Side-chain replacements in a nanobody against a Fusobacterium protein

The target is an Fe/B12 periplasmic-binding domain-containing protein from Fusobacterium.

Target sequence: MRVLLYTSFETTSGKKTTFDDMLQQIGAVNVASEMGISGSKRINRESVIDANPDILIIPIWKSYNTKEESAKKIFQDPGLQTVKAVQKKQVYFLPYRKLTPTSQYMIDGIEALAEVIYQK

Starting nanobody, numbered sequentially rather than by an antibody scheme: QVQLVESGGGLVQAGGSLRLSCTASGRTSSIIIMAWFRQAPGKERDRVSAISSSGRSTWYHDSVKGRFTISRDNAKNTVYLQMNSLKPEDTAVYYCAALVLDRSAKRSLYRYWGQGTQVTVSS

Co-folded model of the target and the binder:
């Protein structure tokens, strides 16, 4: 499973991030790491299309975006309709705190990711 | 196709210590998380502690932080729960559970469970 984190600020998380560590622990491939990205970096829409992930993970920050707004932005974007994750509706909206947990909450983050990646 | 066997339970006085063990067998490479749950009479089953298969991530319920330590020995496919400074309220049946990399129709993340081991803490 090739997984890409794609924020409402058009960023992703690659190598040396807690998101990457959680994906490694559940045996999923971090597309951002395959692309050579380290840390949190900008990723444009064209790079998302070229990467063509199986799964998109969209962080929700209560003060910045809602699930409804983010879903609309992703599913109604004509350019993203070629992306496997969008075509197969493998786009998951998770609270940001689950995607960048502090150490005491890493297990909760891993559980949330495992649920969306493997339980379908 | 994962079997979990707990051991190490028993009777201990308040303030004492016990070490629980959970040995996994079968398709253990599919395990992502090993966790300890406990259930006291008349109570719901609660997660007490968890550790990722890599050992890099651990979690503790607030009621046991600083007293319990989870660890693992991957060569033996065994997870340990070191329980120190035990209190009567820690009395429960302790269950080992595993979260695995397969689909589940029940949506339960922890698909495999041991039979449980009784821990009794006397005052």

Every structure and every effect on binding described here comes from computation, not from experiment.

The first variant, I33L with S104N, is predicted to leave the binder about as able to bind as before. In CDR1, leucine keeps isoleucine's contacts with target I107 and I110 and also reaches E111. In CDR3, position 104 only grazes target Q119 with either side chain. The hydrophobic patch seems to accept either isomer, and the starting design remains the parent sequence.

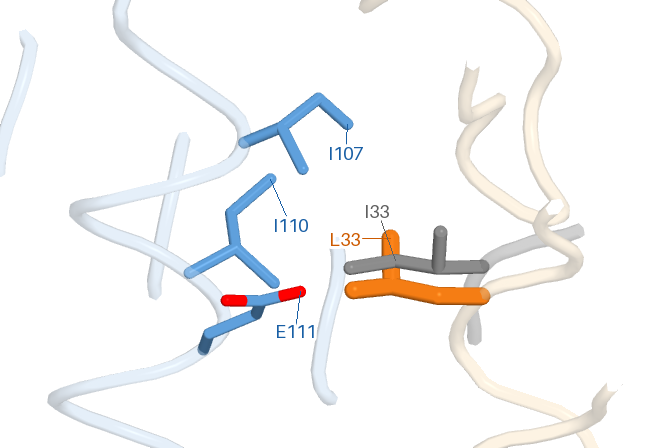
I33L beside target I107, I110 and E111, with the old side chain in gray, the new one in orange and target residues in blue. Each close-up shows one of several predicted models, with close polar atoms joined by dashes; the discussion ignores those that don't recur across predictions.

With R56Y, predicted binding gets worse. The parent's R56, in CDR2, forms a salt bridge with target D21 and lies against Q25, whereas the variant cannot be placed reliably on the target. Tyrosine has no positive charge to offer the aspartate, so losing that pairing is a likely cause. R56 stays.

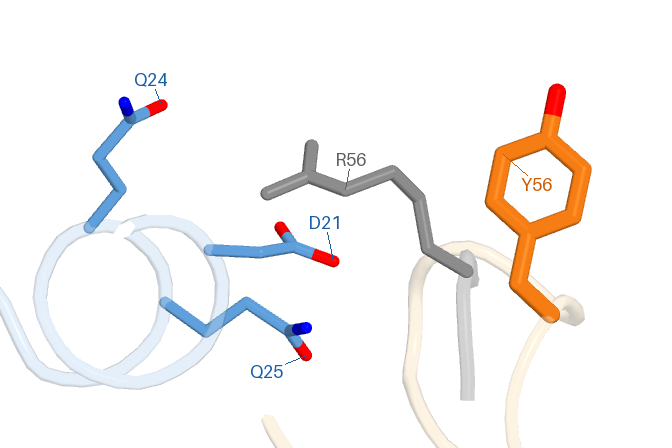
R56Y with target D21, Q24 and Q25.

For A50W with T58M, the computed verdict is strongly destabilizing for binding. In the parent's CDR2, A50 sits against target I107, while T58 only skims S103, Q104 and I107. The variant has no dependable bound arrangement. Tryptophan may be too large for a space that alanine fills, though the effects of the two replacements cannot be separated. Neither is kept.

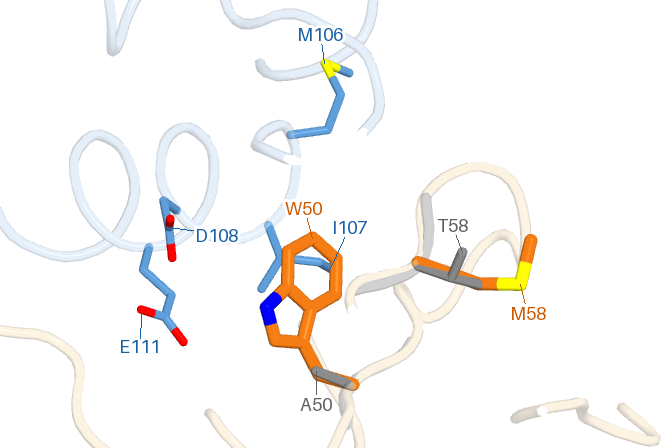
A50W and T58M laid onto the parent's pose, with target M106, I107, D108 and E111.

Combining R56Y with Y110E is expected to leave the binder less able to bind. Y56 gives up the salt bridge, instead lying against target K16, T17 and D21 and hydrogen bonding to the backbone of K16 and T17. In CDR3, Y110 both rested on target E111 and hydrogen bonded to it; glutamate finds no lasting partner, perhaps because like charges repel. The whole binder shifts: its I32 moves from target I26 to Q25 and I110, and its framework R47 loses a salt bridge with target E111. The parent sequence stands.

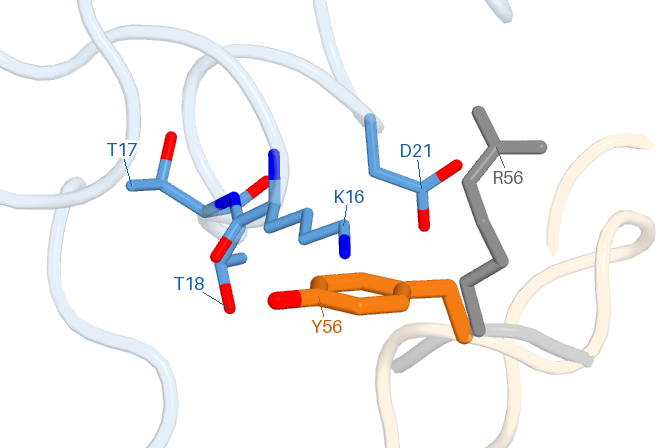
R56Y with target K16, T17, T18 and D21, the old binder laid onto the new pose.

When it comes to I32D with L109M, modelled binding gets much worse. The parent's I32, in CDR1, contacts target I26, and its L109, in CDR3, lies along target E111 and E115. No trustworthy pose emerges for the variant. Pressing a carboxylate against isoleucine would strip away its water without supplying a partner, which makes I32D a plausible culprit, although methionine may contribute. Both are dropped.

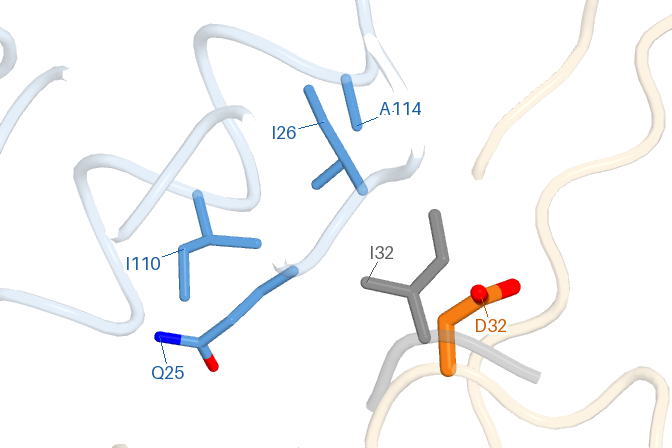
I32D with target Q25, I26, I110 and A114.

The pair D102S and L109V is computed to be destabilizing for binding. Valine, shorter than leucine, now scarcely reaches target E111 and E115. Position 102 in CDR3 is peripheral either way, brushing target Y118 and Q119 as aspartate and only Y118 as serine. Lost packing at 109 is the more apparent explanation, and the pair is set aside.

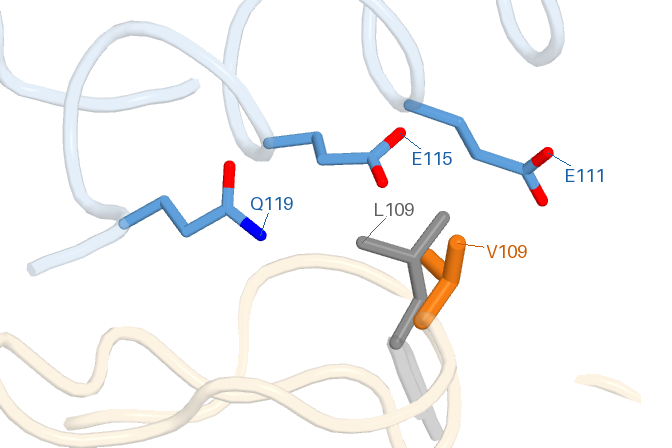
L109V with target E111, E115 and Q119.

The R103Y variant is predicted to bind about as well as the parent sequence. Arginine and tyrosine at this CDR3 position both lean on target Y118, suggesting that a broad side-chain surface serves here with or without a charge. R103 is retained.

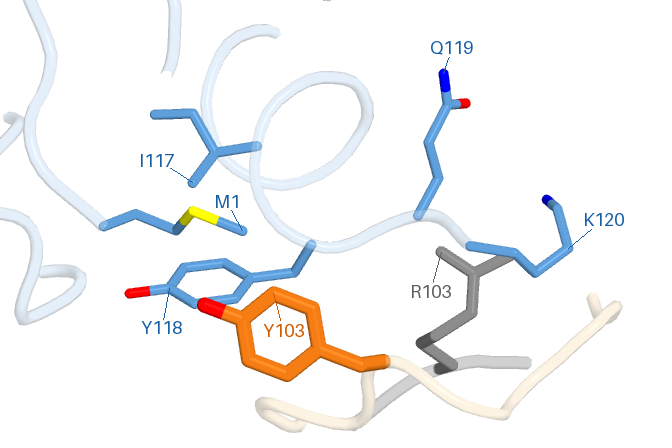
R103Y with target M1 and I117 through K120.

With S52Y and V100T together, predicted binding falls sharply. The parent's S52, in CDR2, hydrogen bonds to target Q25, while its V100, in CDR3, hardly meets target Q119. The variant's placement is too uncertain to read contacts from. A tyrosine ring may crowd a site suited to serine, but an effect of V100T on the loop cannot be excluded. Neither goes forward.

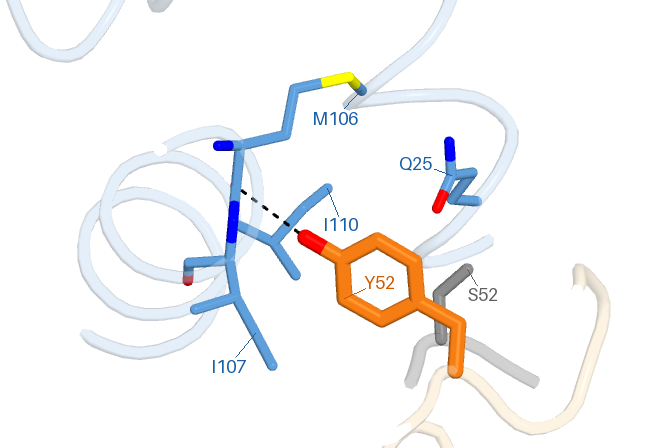
S52Y with target Q25, M106, I107 and I110.

For S57V with L109K, the modelled verdict is destabilizing for binding. At position 57 in CDR2, valine keeps contact with target I107 and adds M106, but has no hydroxyl to maintain serine's hydrogen bond to Q25. Lysine at 109 trades packing along target E111 and E115 for a salt bridge with E111. A new salt bridge evidently does not guarantee a net gain, and the parent sequence is unchanged.

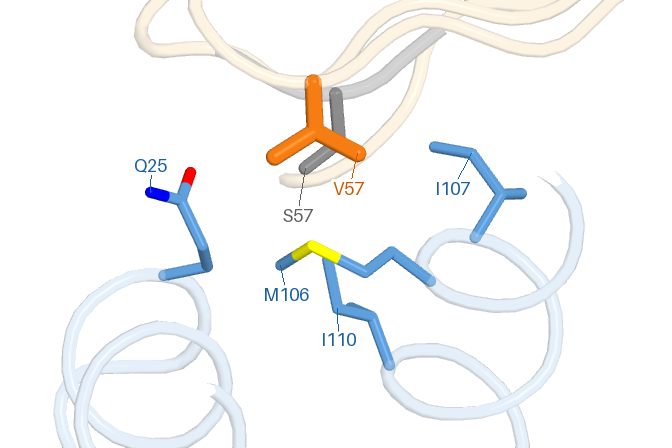
S57V with target Q25, M106, I107 and I110.

L109K alone is expected to leave the binder less able to bind. This time lysine holds no persistent contact with the target, and a new contact between binder I33 and target E111 does not make up the loss. Glutamates have nonpolar stems as well as charged tips, and leucine resting on those stems may be worth more than a flexible opposite charge. L109 stays.

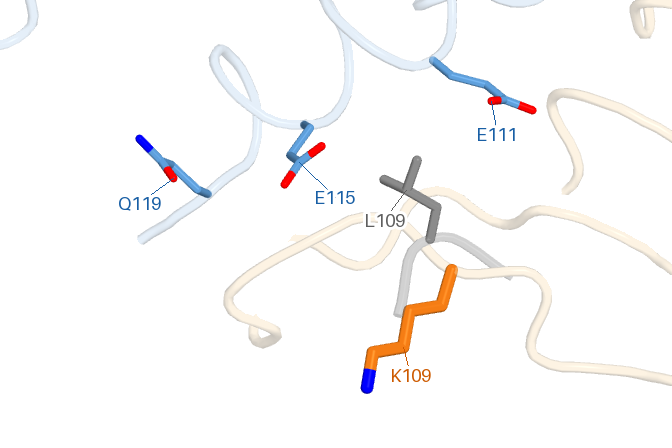
L109K with target E111, E115 and Q119.

With S57Y and D102E, predicted binding gets better. Y57 gives up serine's hydrogen bond to target Q25 but makes one to D21, and it spreads across target D21, M106 and I107. Unlike valine, tyrosine offers both a wide nonpolar face and a polar tip, which suits a hydrophobic patch bordered by an acid. E102 only grazes target Y118, so the contacts point toward Y57 without proving it responsible. Both replacements enter the parent sequence.

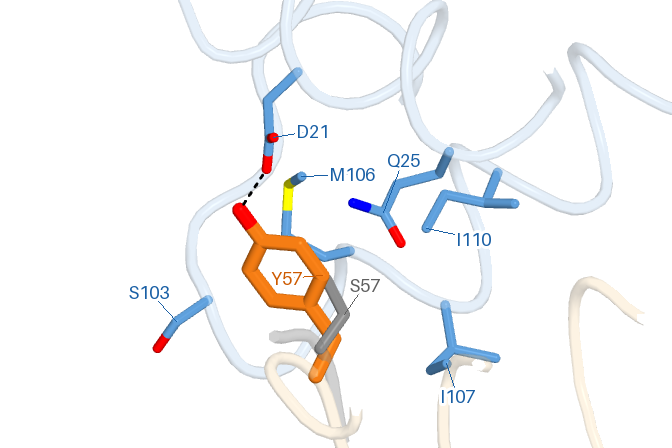
S57Y with target D21, Q25, S103, M106, I107 and I110.

The pair S54D and S104N is computed to be stabilizing for binding. In CDR2, aspartate preserves the hydrogen bond that S54 made to target Q25, and its carboxylate may be a better acceptor for the glutamine amide. Position 104 goes from skimming target Y118, Q119 and K120 to having no consistent contact. The contacts do not clearly explain the gain or assign it to either replacement. Both are carried forward.

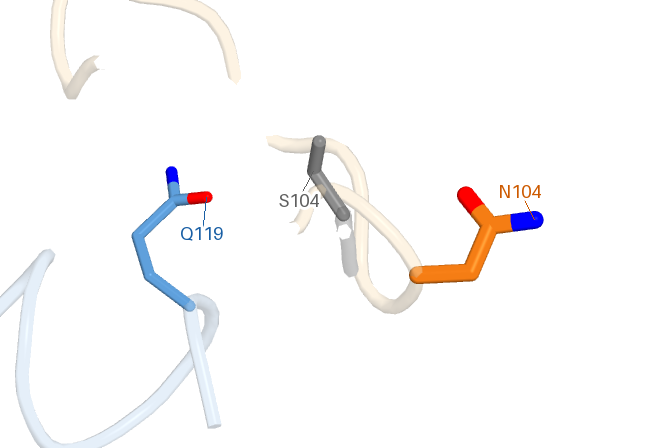
S104N with target Q119.

The variant with S52D and Y110H is predicted to be about as able to bind as this new parent. S52, by now only lightly touching target Q25 and I107, becomes an aspartate that hydrogen bonds to Q25, while histidine at 110 loses tyrosine's hold on target E111. Binder I33 and R111 take up that glutamate, the latter through a salt bridge. Binder L109 exchanges target E111 for A114, and binder I32 leaves target I26. Gains and losses may cancel, and the variant is not adopted.

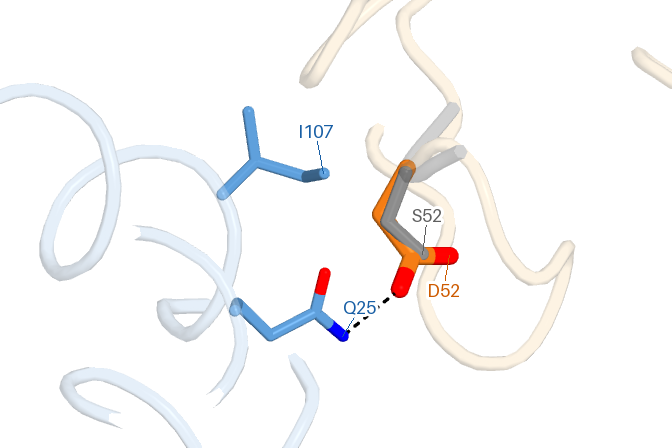
S52D with target Q25 and I107.

When it comes to L101K, modelled binding improves. Leucine at this CDR3 position lay against target I26 and Y118; lysine keeps both and extends to G27. No salt bridge appears, so the benefit may come from the reach of its long hydrocarbon stem. Elsewhere, binder I32 gains target Y118, binder L99 meets target A114, and the backbone of binder K106 hydrogen bonds to target Q119. K101 joins the parent sequence.

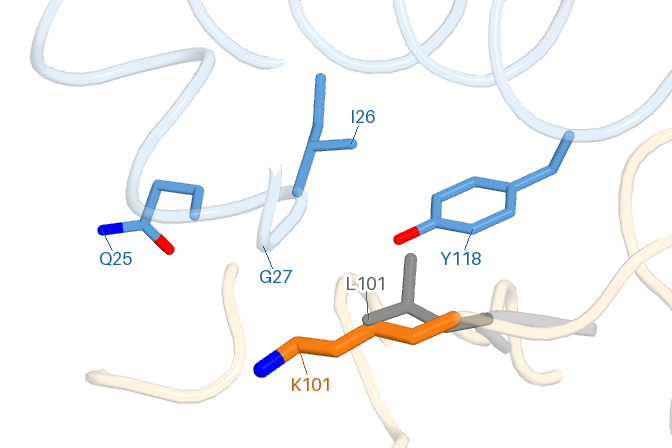
L101K with target Q25, I26, G27 and Y118.

For I33F with K101H, the computed verdict is destabilizing for binding. F33 contacts target I107, I110 and E111, as leucine did earlier. H101 holds target Y118 but lets go of I26 and G27, and the bond from binder K106 to target Q119 disappears. Binder Y57 and L109 gain contacts with target Q25 and Q119, respectively. Histidine's failure to span the site is a reasonable explanation, though phenylalanine's bulk could also cost something. Neither is kept.

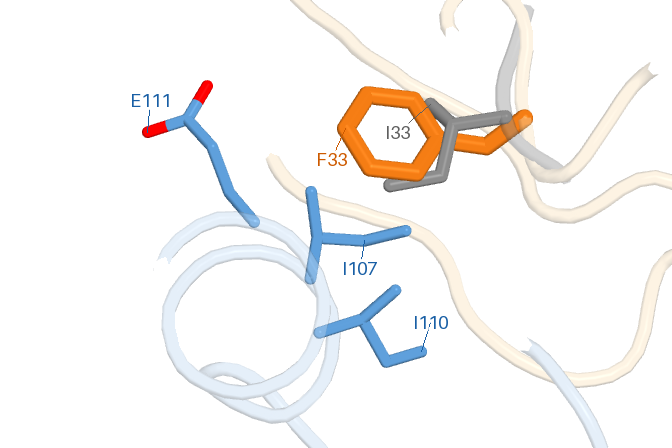
I33F with target I107, I110 and E111.

Y110T is expected to leave the binder less able to bind. Threonine loses both the hydrogen bond and the packing that tyrosine made with target E111, probably because it is too short. The effect spreads, with binder I32 leaving target Y118 and binder L99 leaving target A114. New contacts, including binder I33 on target E111, do not compensate, and Y110 stays.

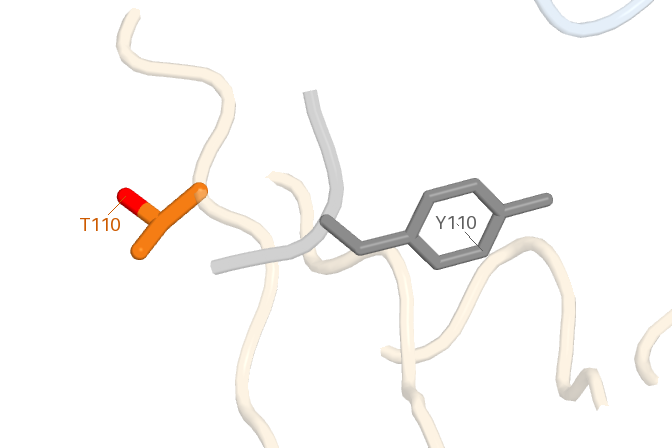
Y110T, with the old binder laid onto the new pose and no target residue near enough to draw.

With Y110L, predicted binding also gets worse. Leucine is larger and more hydrophobic than threonine, yet it too makes no sustained target contact. The same contacts of binder I32 and L99 are lost, along with a backbone hydrogen bond between binder N104 and target Y118. Hydrophobicity alone seems no substitute for tyrosine's reach and hydroxyl, so the parent sequence is retained.

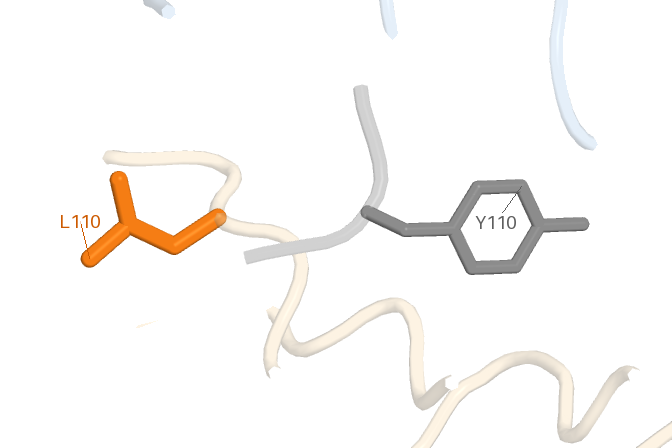
Y110L, with the old binder laid onto the new pose and no target residue within drawing range.

The pair S52H and T58L is computed to be destabilizing for binding. H52 lies against target Q25 and hydrogen bonds to it, but binder D54 loses its own bond to that glutamine, and the backbone of binder S108 loses its bond to target Q119. L58, like threonine, only brushes target I107. Histidine may be displacing a useful neighbor, although it is not tested alone. The pair is dropped.

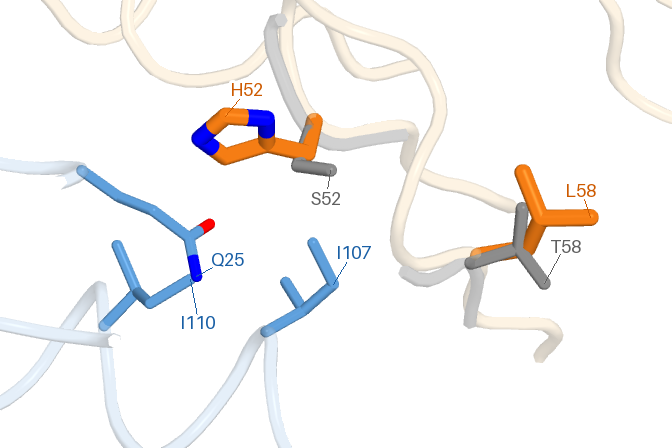
S52H and T58L with target Q25, I107 and I110.

The best design overall is therefore the parent sequence carrying S54D, S57Y, L101K, D102E and S104N. It is predicted to bind far better than the starting nanobody, and its interface is modelled with confidence.

Final sequence: QVQLVESGGGLVQAGGSLRLSCTASGRTSSIIIMAWFRQAPGKERDRVSAISSDGRYTWYHDSVKGRFTISRDNAKNTVYLQMNSLKPEDTAVYYCAALVKERNAKRSLYRYWGQGTQVTVSS

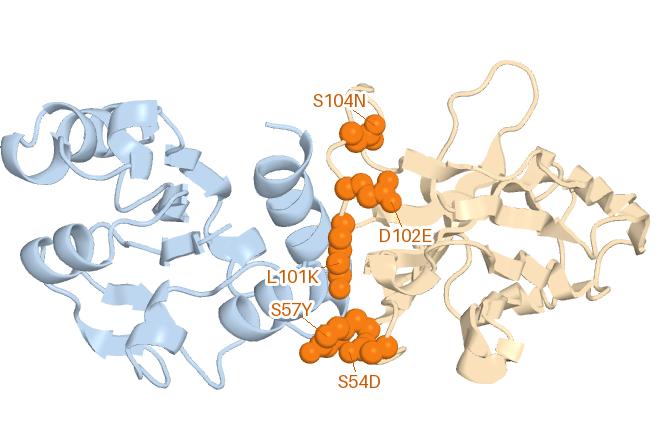
The whole final complex, with the target in pale blue, the binder in pale orange and side chains that differ from the start as orange spheres.

The predictions favor a binder that covers the target's helical hydrophobic surface and pairs with the polar residues around it. Binder I33, A50, Y57 and W59 gather on target I107, with leucine apparently tolerated at 33, and tyrosine at 57 also reaching target M106 and D21. Around them, binder R56 forms a salt bridge with target D21, binder R47 does so with target D108 and E111, and a small polar residue at 54, aspartate in the best design, hydrogen bonds to target Q25.

In CDR3, the clearest preferences come from single replacements: lysine at 101 to span target I26, G27 and Y118, leucine at 109 along target E111 and E115, and tyrosine at 110 to engage E111. Position 103 accepts arginine or tyrosine. Binder residues 104 and 106 through 108 hold target Y118 and Q119 through backbone hydrogen bonds, so loop shape probably matters there.

The predictions argue against trading R56 for tyrosine, shortening Y110 to threonine or leucine, or placing lysine at 109 merely because acids lie nearby. With less certainty, since these replacements came in pairs, they also disfavor bulky rings at 50 and 52, an acid in place of the hydrophobic I32, valine at 57 or 109, and histidine at 101.